# Substitutions in a minibinder against a Catellatospora anti-sigma factor antagonist

The target was an anti-sigma factor antagonist from Catellatospora.

Target sequence: MAVADDRVTHTTVVHGDVCRVELVGDIDMAVTEDLAGWLTTAIDTTGCRLLELDLSQTLFLDSTGITALLRVRQYADGRGVGFKCVDPAPFVRRIFDVTGVTPYLT

Starting binder sequence: SREREELKRLLREWFESGDLESEELQERIIDFAERNGFPKKVLLKSALDVLDEMVEEEGIDLERQKEIMREVMKLAPRLHEIFEENRRRQ

The predicted pose of the binder on its target:
């Protein structure tokens, strides 16, 4: 359970080889280091082959958030774990598209 | 709001200027957003709205959209620091 910023919460569920982390709230600079830690810890501790970050309840994402997600992807790649963001809300999907990261994060 | 529409007008002027690195246009946007209390998420949302309007009206391609948003993404952290500093003092 994350307590550093109560504007964002996360829930982790493991089903088979898939670890799914759902975020509720916006991803900005205040949350970015915590987010990377939650995701890399999930990779290290769950034994999953695919980490899915569910962004359906995330309404905002900025450049610091994008950088953090790309770092998590590199971390996952180094461990042979797939990483992808699933169900991004329209605003976040638009951000992914115009920043050019869609093929790396989805 | 009328202030949000003015922000969009300034952003569009910047996007269409042919000089995305113009310090004059960037500072006008930052100053306007600061004076009106518009945080970085309002700036980013407004920029995407303008970009969507330009796609609909002018058909600008994805590479142009990426070029524009690259410059917007550089500007947003400057505004964020201003508001975080002000919030910490309150």

Every structure and every effect on binding described here came from computational prediction, and none was measured.

## The binder's third and fourth helices

The first mutant had tryptophan in place of Met69, in helix 4 of the binder. The starting design could not be placed reliably on the target, so the methionine had no known partners. The mutant was predicted to bind more loosely, and the starting sequence remained the working design. The mutant's position was uncertain too, so its contacts could not explain the result.

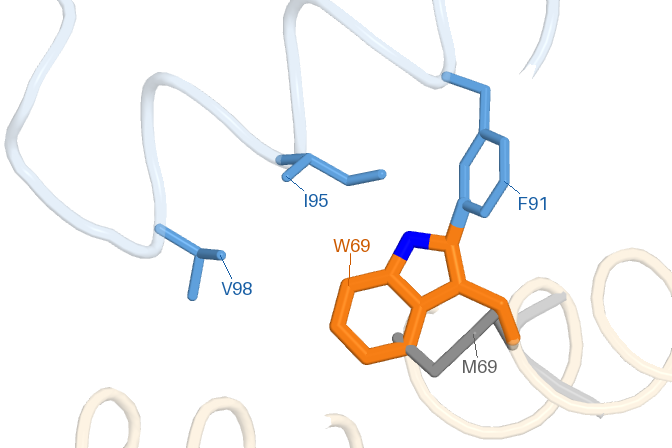
Tryptophan (orange) in place of Met69 (gray), with the target's Phe91, Ile95 and Val98 (blue) and the old binder overlaid on the new pose. The close-ups each come from a single predicted structure, whose polar contacts are dashed; only those that persist from model to model count as bonds in the text.

The next mutant carried asparagine in place of Gln65, a turn earlier in the same helix and likewise without known partners. This lowered the predicted affinity. Asparagine keeps the amide group on a shorter side chain and is less at home in a helix, but with no settled pose it was unclear whether either difference mattered.

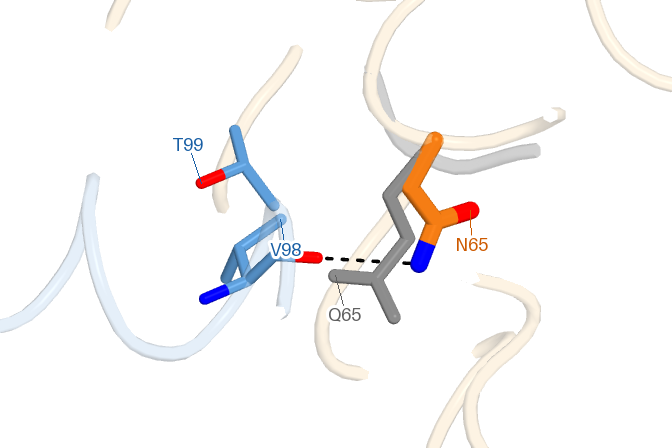
Asparagine in place of Gln65, with the target's Val98 and Thr99 and the old binder overlaid on the new pose.

Alanine in place of Gln65 removed that amide altogether. In the prediction, this appeared to compromise binding, and the binder again found no definite position. Alanine suits helices well, so helix preference could not account for both results at this site. The length and polar tip of glutamine may have mattered more.

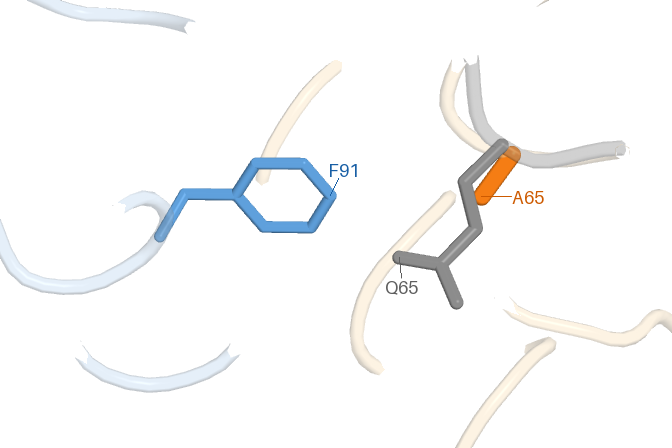
Alanine in place of Gln65, with the target's Phe91 and the old binder overlaid on the new pose.

In helix 3, tyrosine was put in place of Leu48, whose contacts were also unknown. The substitution was expected to weaken binding. It exchanged a branched aliphatic side chain for a larger ring with a hydroxyl, but the docking stayed too uncertain to suggest a cause.

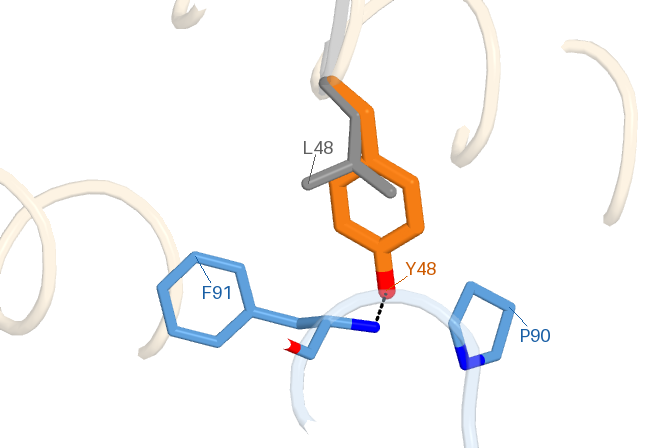
Tyrosine in place of Leu48, with the target's Pro90 and Phe91 and the old binder overlaid on the new pose.

Glutamate in place of His80 put a negative charge farther along helix 4, where no partner had been established. The binder was modelled as less sticky toward the target. It still lacked a dependable pose, so no particular interaction could be blamed.

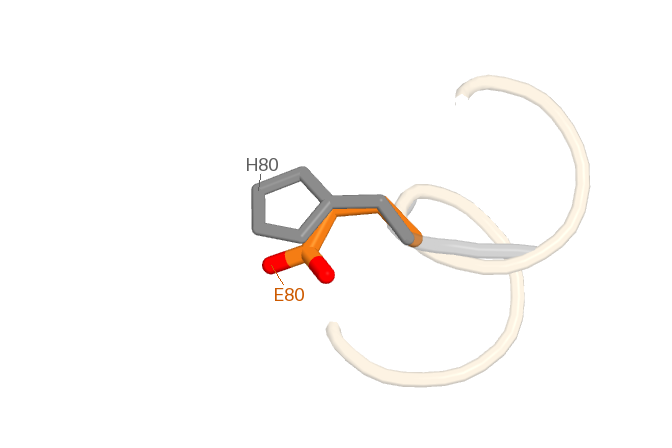
Glutamate in place of His80, with the old binder overlaid on the new pose and no target residue near enough to draw.

## Along the face of helix 4

The next substitution was phenylalanine in place of Met73, another residue with no assignable contacts. The mutant behaved as an improved binder in the prediction and became the working design.

The binder now had a well-defined position, with Phe73 resting against the target's Ser63, Ile95 and Thr99. Methionine and phenylalanine are both hydrophobic, but methionine is a flexible chain, whereas phenylalanine offers a broad, rigid surface. The ring probably fitted this patch closely enough to favor one docking arrangement over the alternatives.

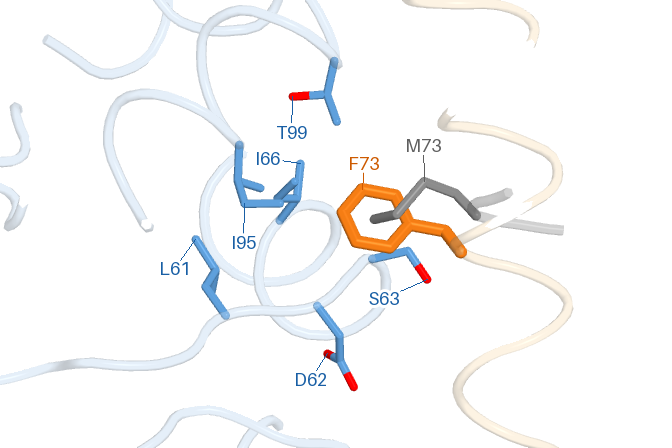
Phenylalanine in place of Met73, with target residues including Ser63, Ile66, Ile95 and Thr99.

On this background, phenylalanine was tried in place of His80, which made no consistent contact with the target. The mutant was predicted to be a looser binder and was set aside. Its pose was no longer reliable. Since the histidine had no steady partner to lose, the contacts left this result unexplained.

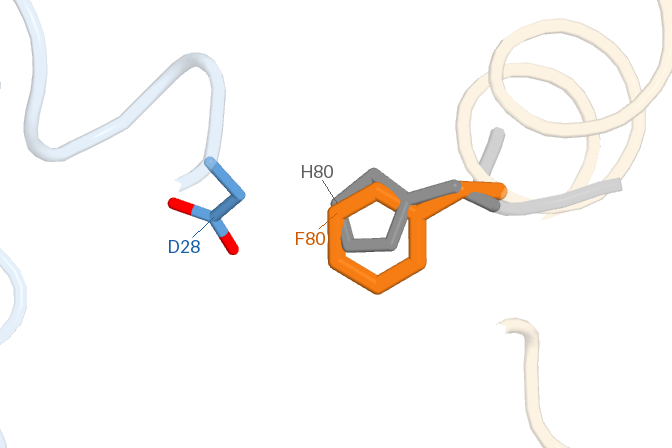
Phenylalanine in place of His80, with the target's Asp28 and the mutant overlaid on the earlier design's pose.

Another mutant had valine in place of Met69, which in the working design lay against the target's Val98. Introducing valine reduced the computed affinity, and the binder's placement became doubtful. Valine is also nonpolar, but it is short and branches close to the backbone. It probably could not reach as far across the interface as methionine had.

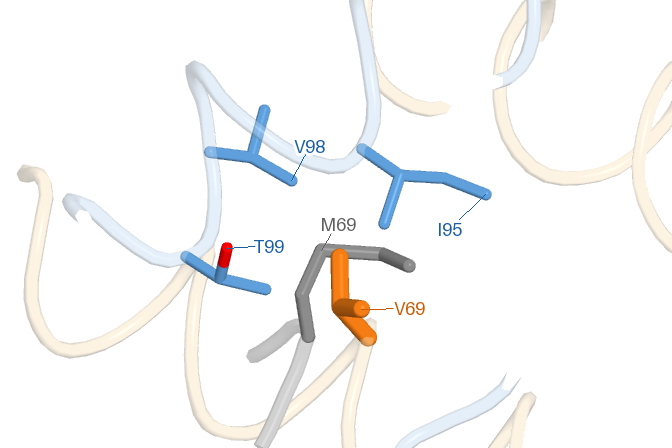
Valine in place of Met69, with the target's Ile95, Val98 and Thr99.

Histidine in place of Phe73 changed the ring that met the target's Ser63, Ile95 and Thr99. This appeared to compromise predicted binding severely, and no trustworthy pose remained. Histidine is aromatic, but it is smaller and its nitrogens need hydrogen-bond partners when buried. Taken with the methionine result, this suggested that the site favored a side chain that was both ring-shaped and nonpolar.

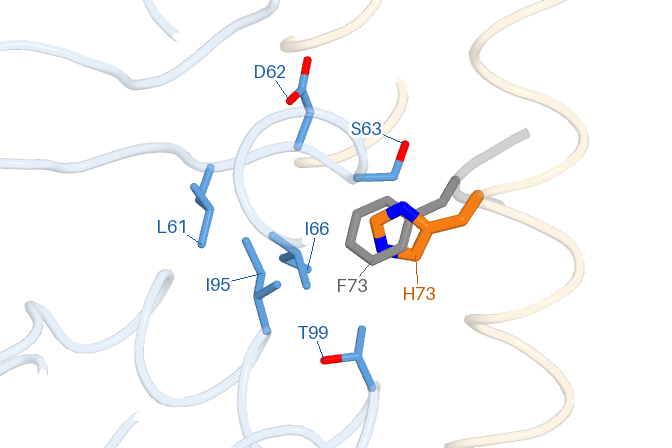
Histidine in place of Phe73, with target residues including Ser63, Ile66, Ile95 and Thr99.

Tryptophan was then put in place of Met69 in the working design, where the methionine touched the target's Val98. The substitution was expected to improve binding greatly, and it was carried forward alongside Phe73.

Trp69 covered both Ile95 and Val98 of the target. The packing around it shifted as well: the binder's Phe73 gained contact with the target's Ile66, while the binder's Leu48 lost contact with Ile95. The large indole ring likely buried more of this hydrophobic surface than methionine could.

The same substitution had been unfavorable in the starting design, and the only difference in background was Phe73. Positions 69 and 73 lie a turn apart on one face of the helix, so the phenylalanine plausibly held the helix where the tryptophan could be useful. A substitution rejected in a poorly docked binder can therefore deserve another look once a pose has emerged.

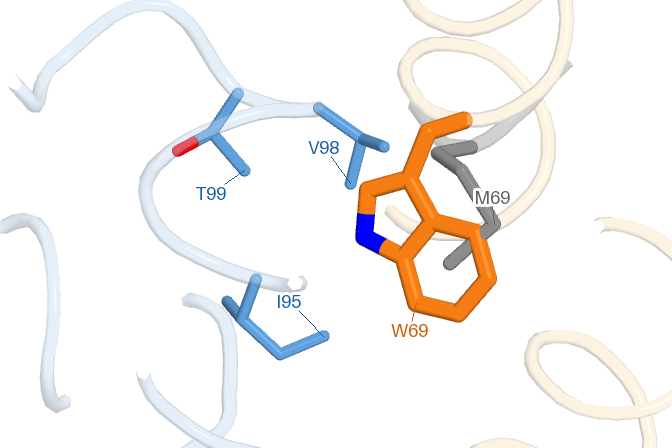
Tryptophan in place of Met69, with the target's Ile95, Val98 and Thr99.

The following mutant carried glutamine in place of His80, which still had no lasting partner on the target. It was modelled as far less sticky, so the histidine stayed. Gln80 only grazed the target's Met29, which did little to explain so large a change. Acidic, nonpolar and neutral polar replacements had now all fared worse than histidine, so a lack of steady contacts had not meant that the position was free to vary.

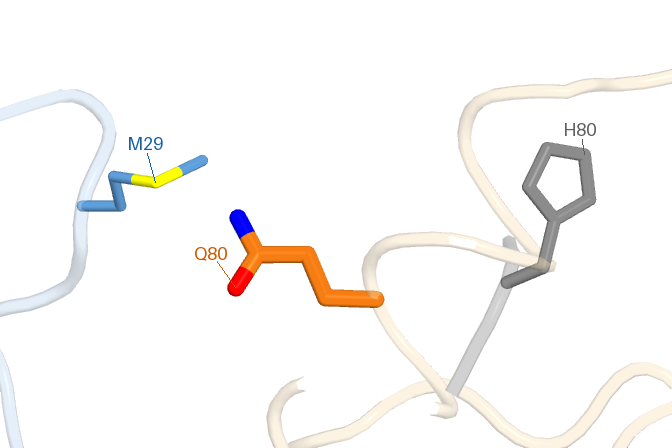
Glutamine in place of His80, with the target's Met29 and the old binder overlaid on the new pose.

Aspartate in place of Pro77 altered another helix 4 residue without a regular target contact. This mutant behaved as a better binder in the prediction and became the working design, now carrying Trp69, Phe73 and Asp77.

Asp77 formed a hydrogen bond to the target's Ser63. A carboxylate is a good acceptor for a serine, and proline's side chain offers nothing comparable. Removing proline also restored a backbone NH, which may have steadied the helix. This single mutant could not separate the two effects.

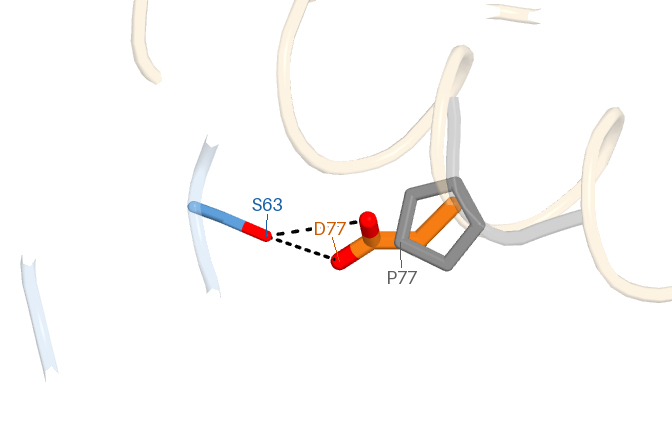
Aspartate in place of Pro77, with the target's Ser63.

## Helix 3 and the hydrophobic patch

Tyrosine was next put in place of Leu44, a helix 3 residue that sat against the target's Phe60 and Asp62. The mutant was predicted to bind more loosely than the working design, and leucine was kept.

Tyr44 retained both contacts, reached the target's Phe91 and Ile95, and made a hydrogen bond to the backbone of its Ser63. The binder's Leu48 also picked up the target's Ile95 and Val98. These additions did not explain the decline. The larger ring may have nudged the helices away from their best fit, but the safer lesson was that more contacts need not mean a better design.

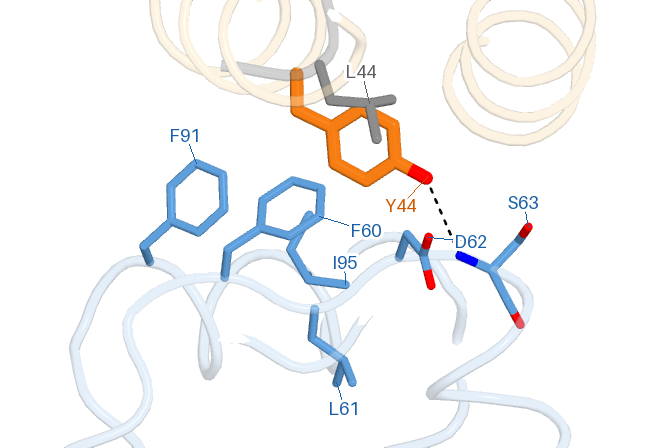
Tyrosine in place of Leu44, with target residues including Phe60, Asp62, Ser63, Phe91 and Ile95.

Glycine in place of Lys41 removed a side chain that formed a salt bridge with the target's Asp26 and lay along its Phe60. The predicted affinity fell sharply, and the binder could no longer be positioned with confidence. Lysine had probably served two purposes, with its charged tip pairing with the acid and its hydrocarbon stem covering the ring. Glycine could do neither, and it also tends to destabilize helices, so the loss could not be assigned to charge alone.

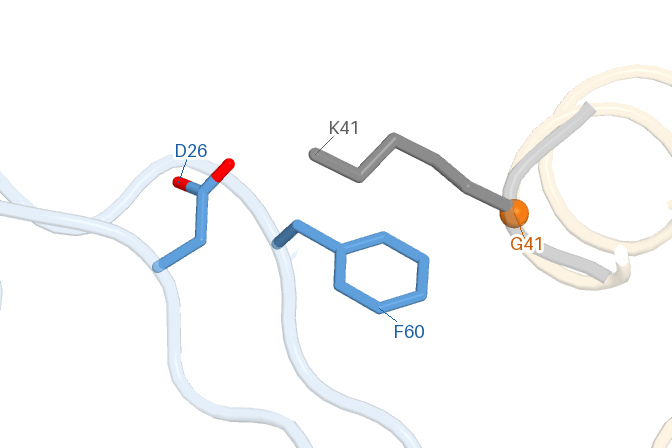
Glycine in place of Lys41, with the target's Asp26 and Phe60 and the mutant overlaid on the earlier design's pose.

Back in helix 4, glutamate was tried in place of Trp69, the ring covering the target's Ile95 and Val98. In the model, this appeared to damage binding badly and left the pose unresolved. Glutamate offered much less nonpolar surface and would have brought a charge against hydrophobic side chains. With Phe73 present, the results at this position fitted a preference for hydrophobic bulk, with tryptophan ahead of methionine and both valine and glutamate behind.

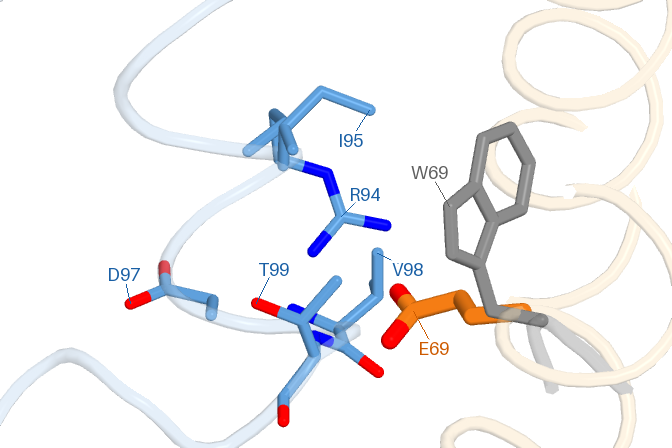
Glutamate in place of Trp69, with target residues including Ile95, Asp97 and Val98 and the mutant overlaid on the earlier design's pose.

Tryptophan in place of Lys45 changed a helix 3 residue that leaned on the target's Phe91. It was expected to weaken binding substantially and was not retained. Trp45 touched the same phenylalanine and gained no other partner, so the contacts gave no clear cause. A flexible lysine can lay its stem on a ring while keeping its charge in water, and the rigid indole may have fitted that space less well.

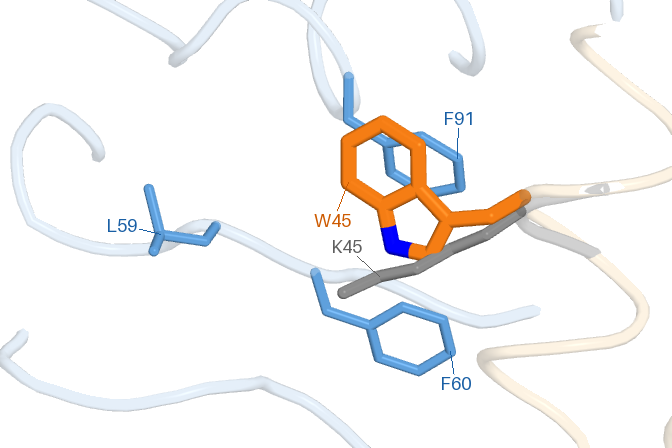
Tryptophan in place of Lys45, with the target's Leu59, Phe60 and Phe91.

Arginine in place of Lys41 again changed the residue that paired with the target's Asp26 and touched its Phe60. The binder was modelled as about as sticky as before, and the working design kept its lysine. Arg41 preserved the salt bridge and the contact with Phe60, and it also packed against Asp26. Together with the glycine result, this suggested that a long, positively charged side chain mattered more than the choice between these two residues.

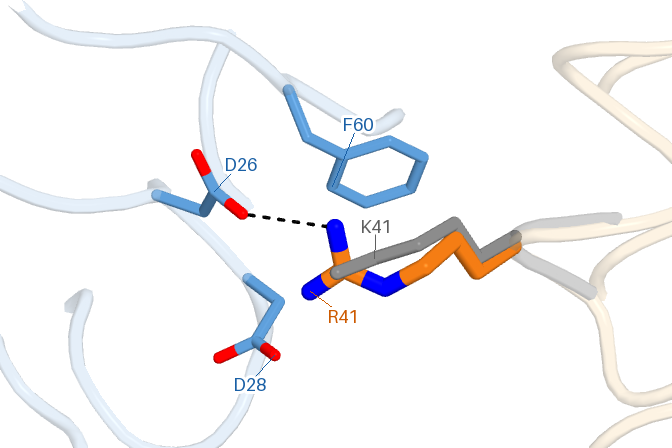
Arginine in place of Lys41, with the target's Asp26, Asp28 and Phe60.

## The complete interface

The best design had tryptophan in place of Met69, phenylalanine in place of Met73 and aspartate in place of Pro77. It was predicted to bind far better than the starting design, and its interface was modelled with confidence.

Final binder sequence: SREREELKRLLREWFESGDLESEELQERIIDFAERNGFPKKVLLKSALDVLDEMVEEEGIDLERQKEIWREVFKLADRLHEIFEENRRRQ

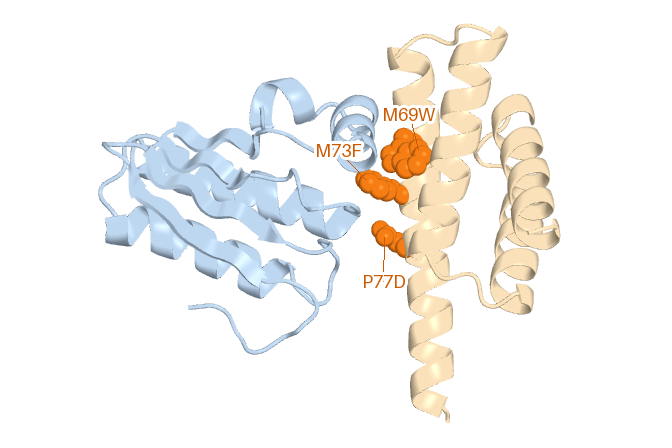
The whole final complex, with the target in pale blue, the binder in pale orange and the substituted side chains of Trp69, Phe73 and Asp77 as orange spheres.

The predictions favored a pair of large, hydrophobic rings on helix 4 of the binder. In the final model, Trp69 covered the target's Ile95 and Val98, while Phe73 met its Asp62, Ser63 and Thr99. The tryptophan helped only once the phenylalanine was present. A turn farther on, aspartate was favored over proline at position 77, where it hydrogen-bonded to the target's Ser63.

On helix 3, the predictions favored lysine or arginine at position 41, facing the target's Asp26 and Phe60. They also favored keeping Leu44 against the target's Phe60 and Asp62, and Lys45 against its Phe91.

Other binder residues completed the interface on thinner evidence. Leu48 touched the target's Phe91 and Arg94, Gln65 hydrogen-bonded to Arg94, and His80 rested on Met29. Each fared better than its replacements, though positions 48 and 65 were varied only before a pose had emerged. The binder's Lys40 and Asp52 formed salt bridges with the target's Asp62 and Arg94 respectively, and its Lys66 lay against Val98 and Gly100, but these positions were never varied.

The predictions argued against short or charged side chains at binder position 69, a polar ring at 73, glycine at 41 and the replacements tried at 80. They also argued against adding aromatic bulk indiscriminately: rings were favored together at 69 and 73, but those tried at 44, 45 and 48 all lowered predicted binding.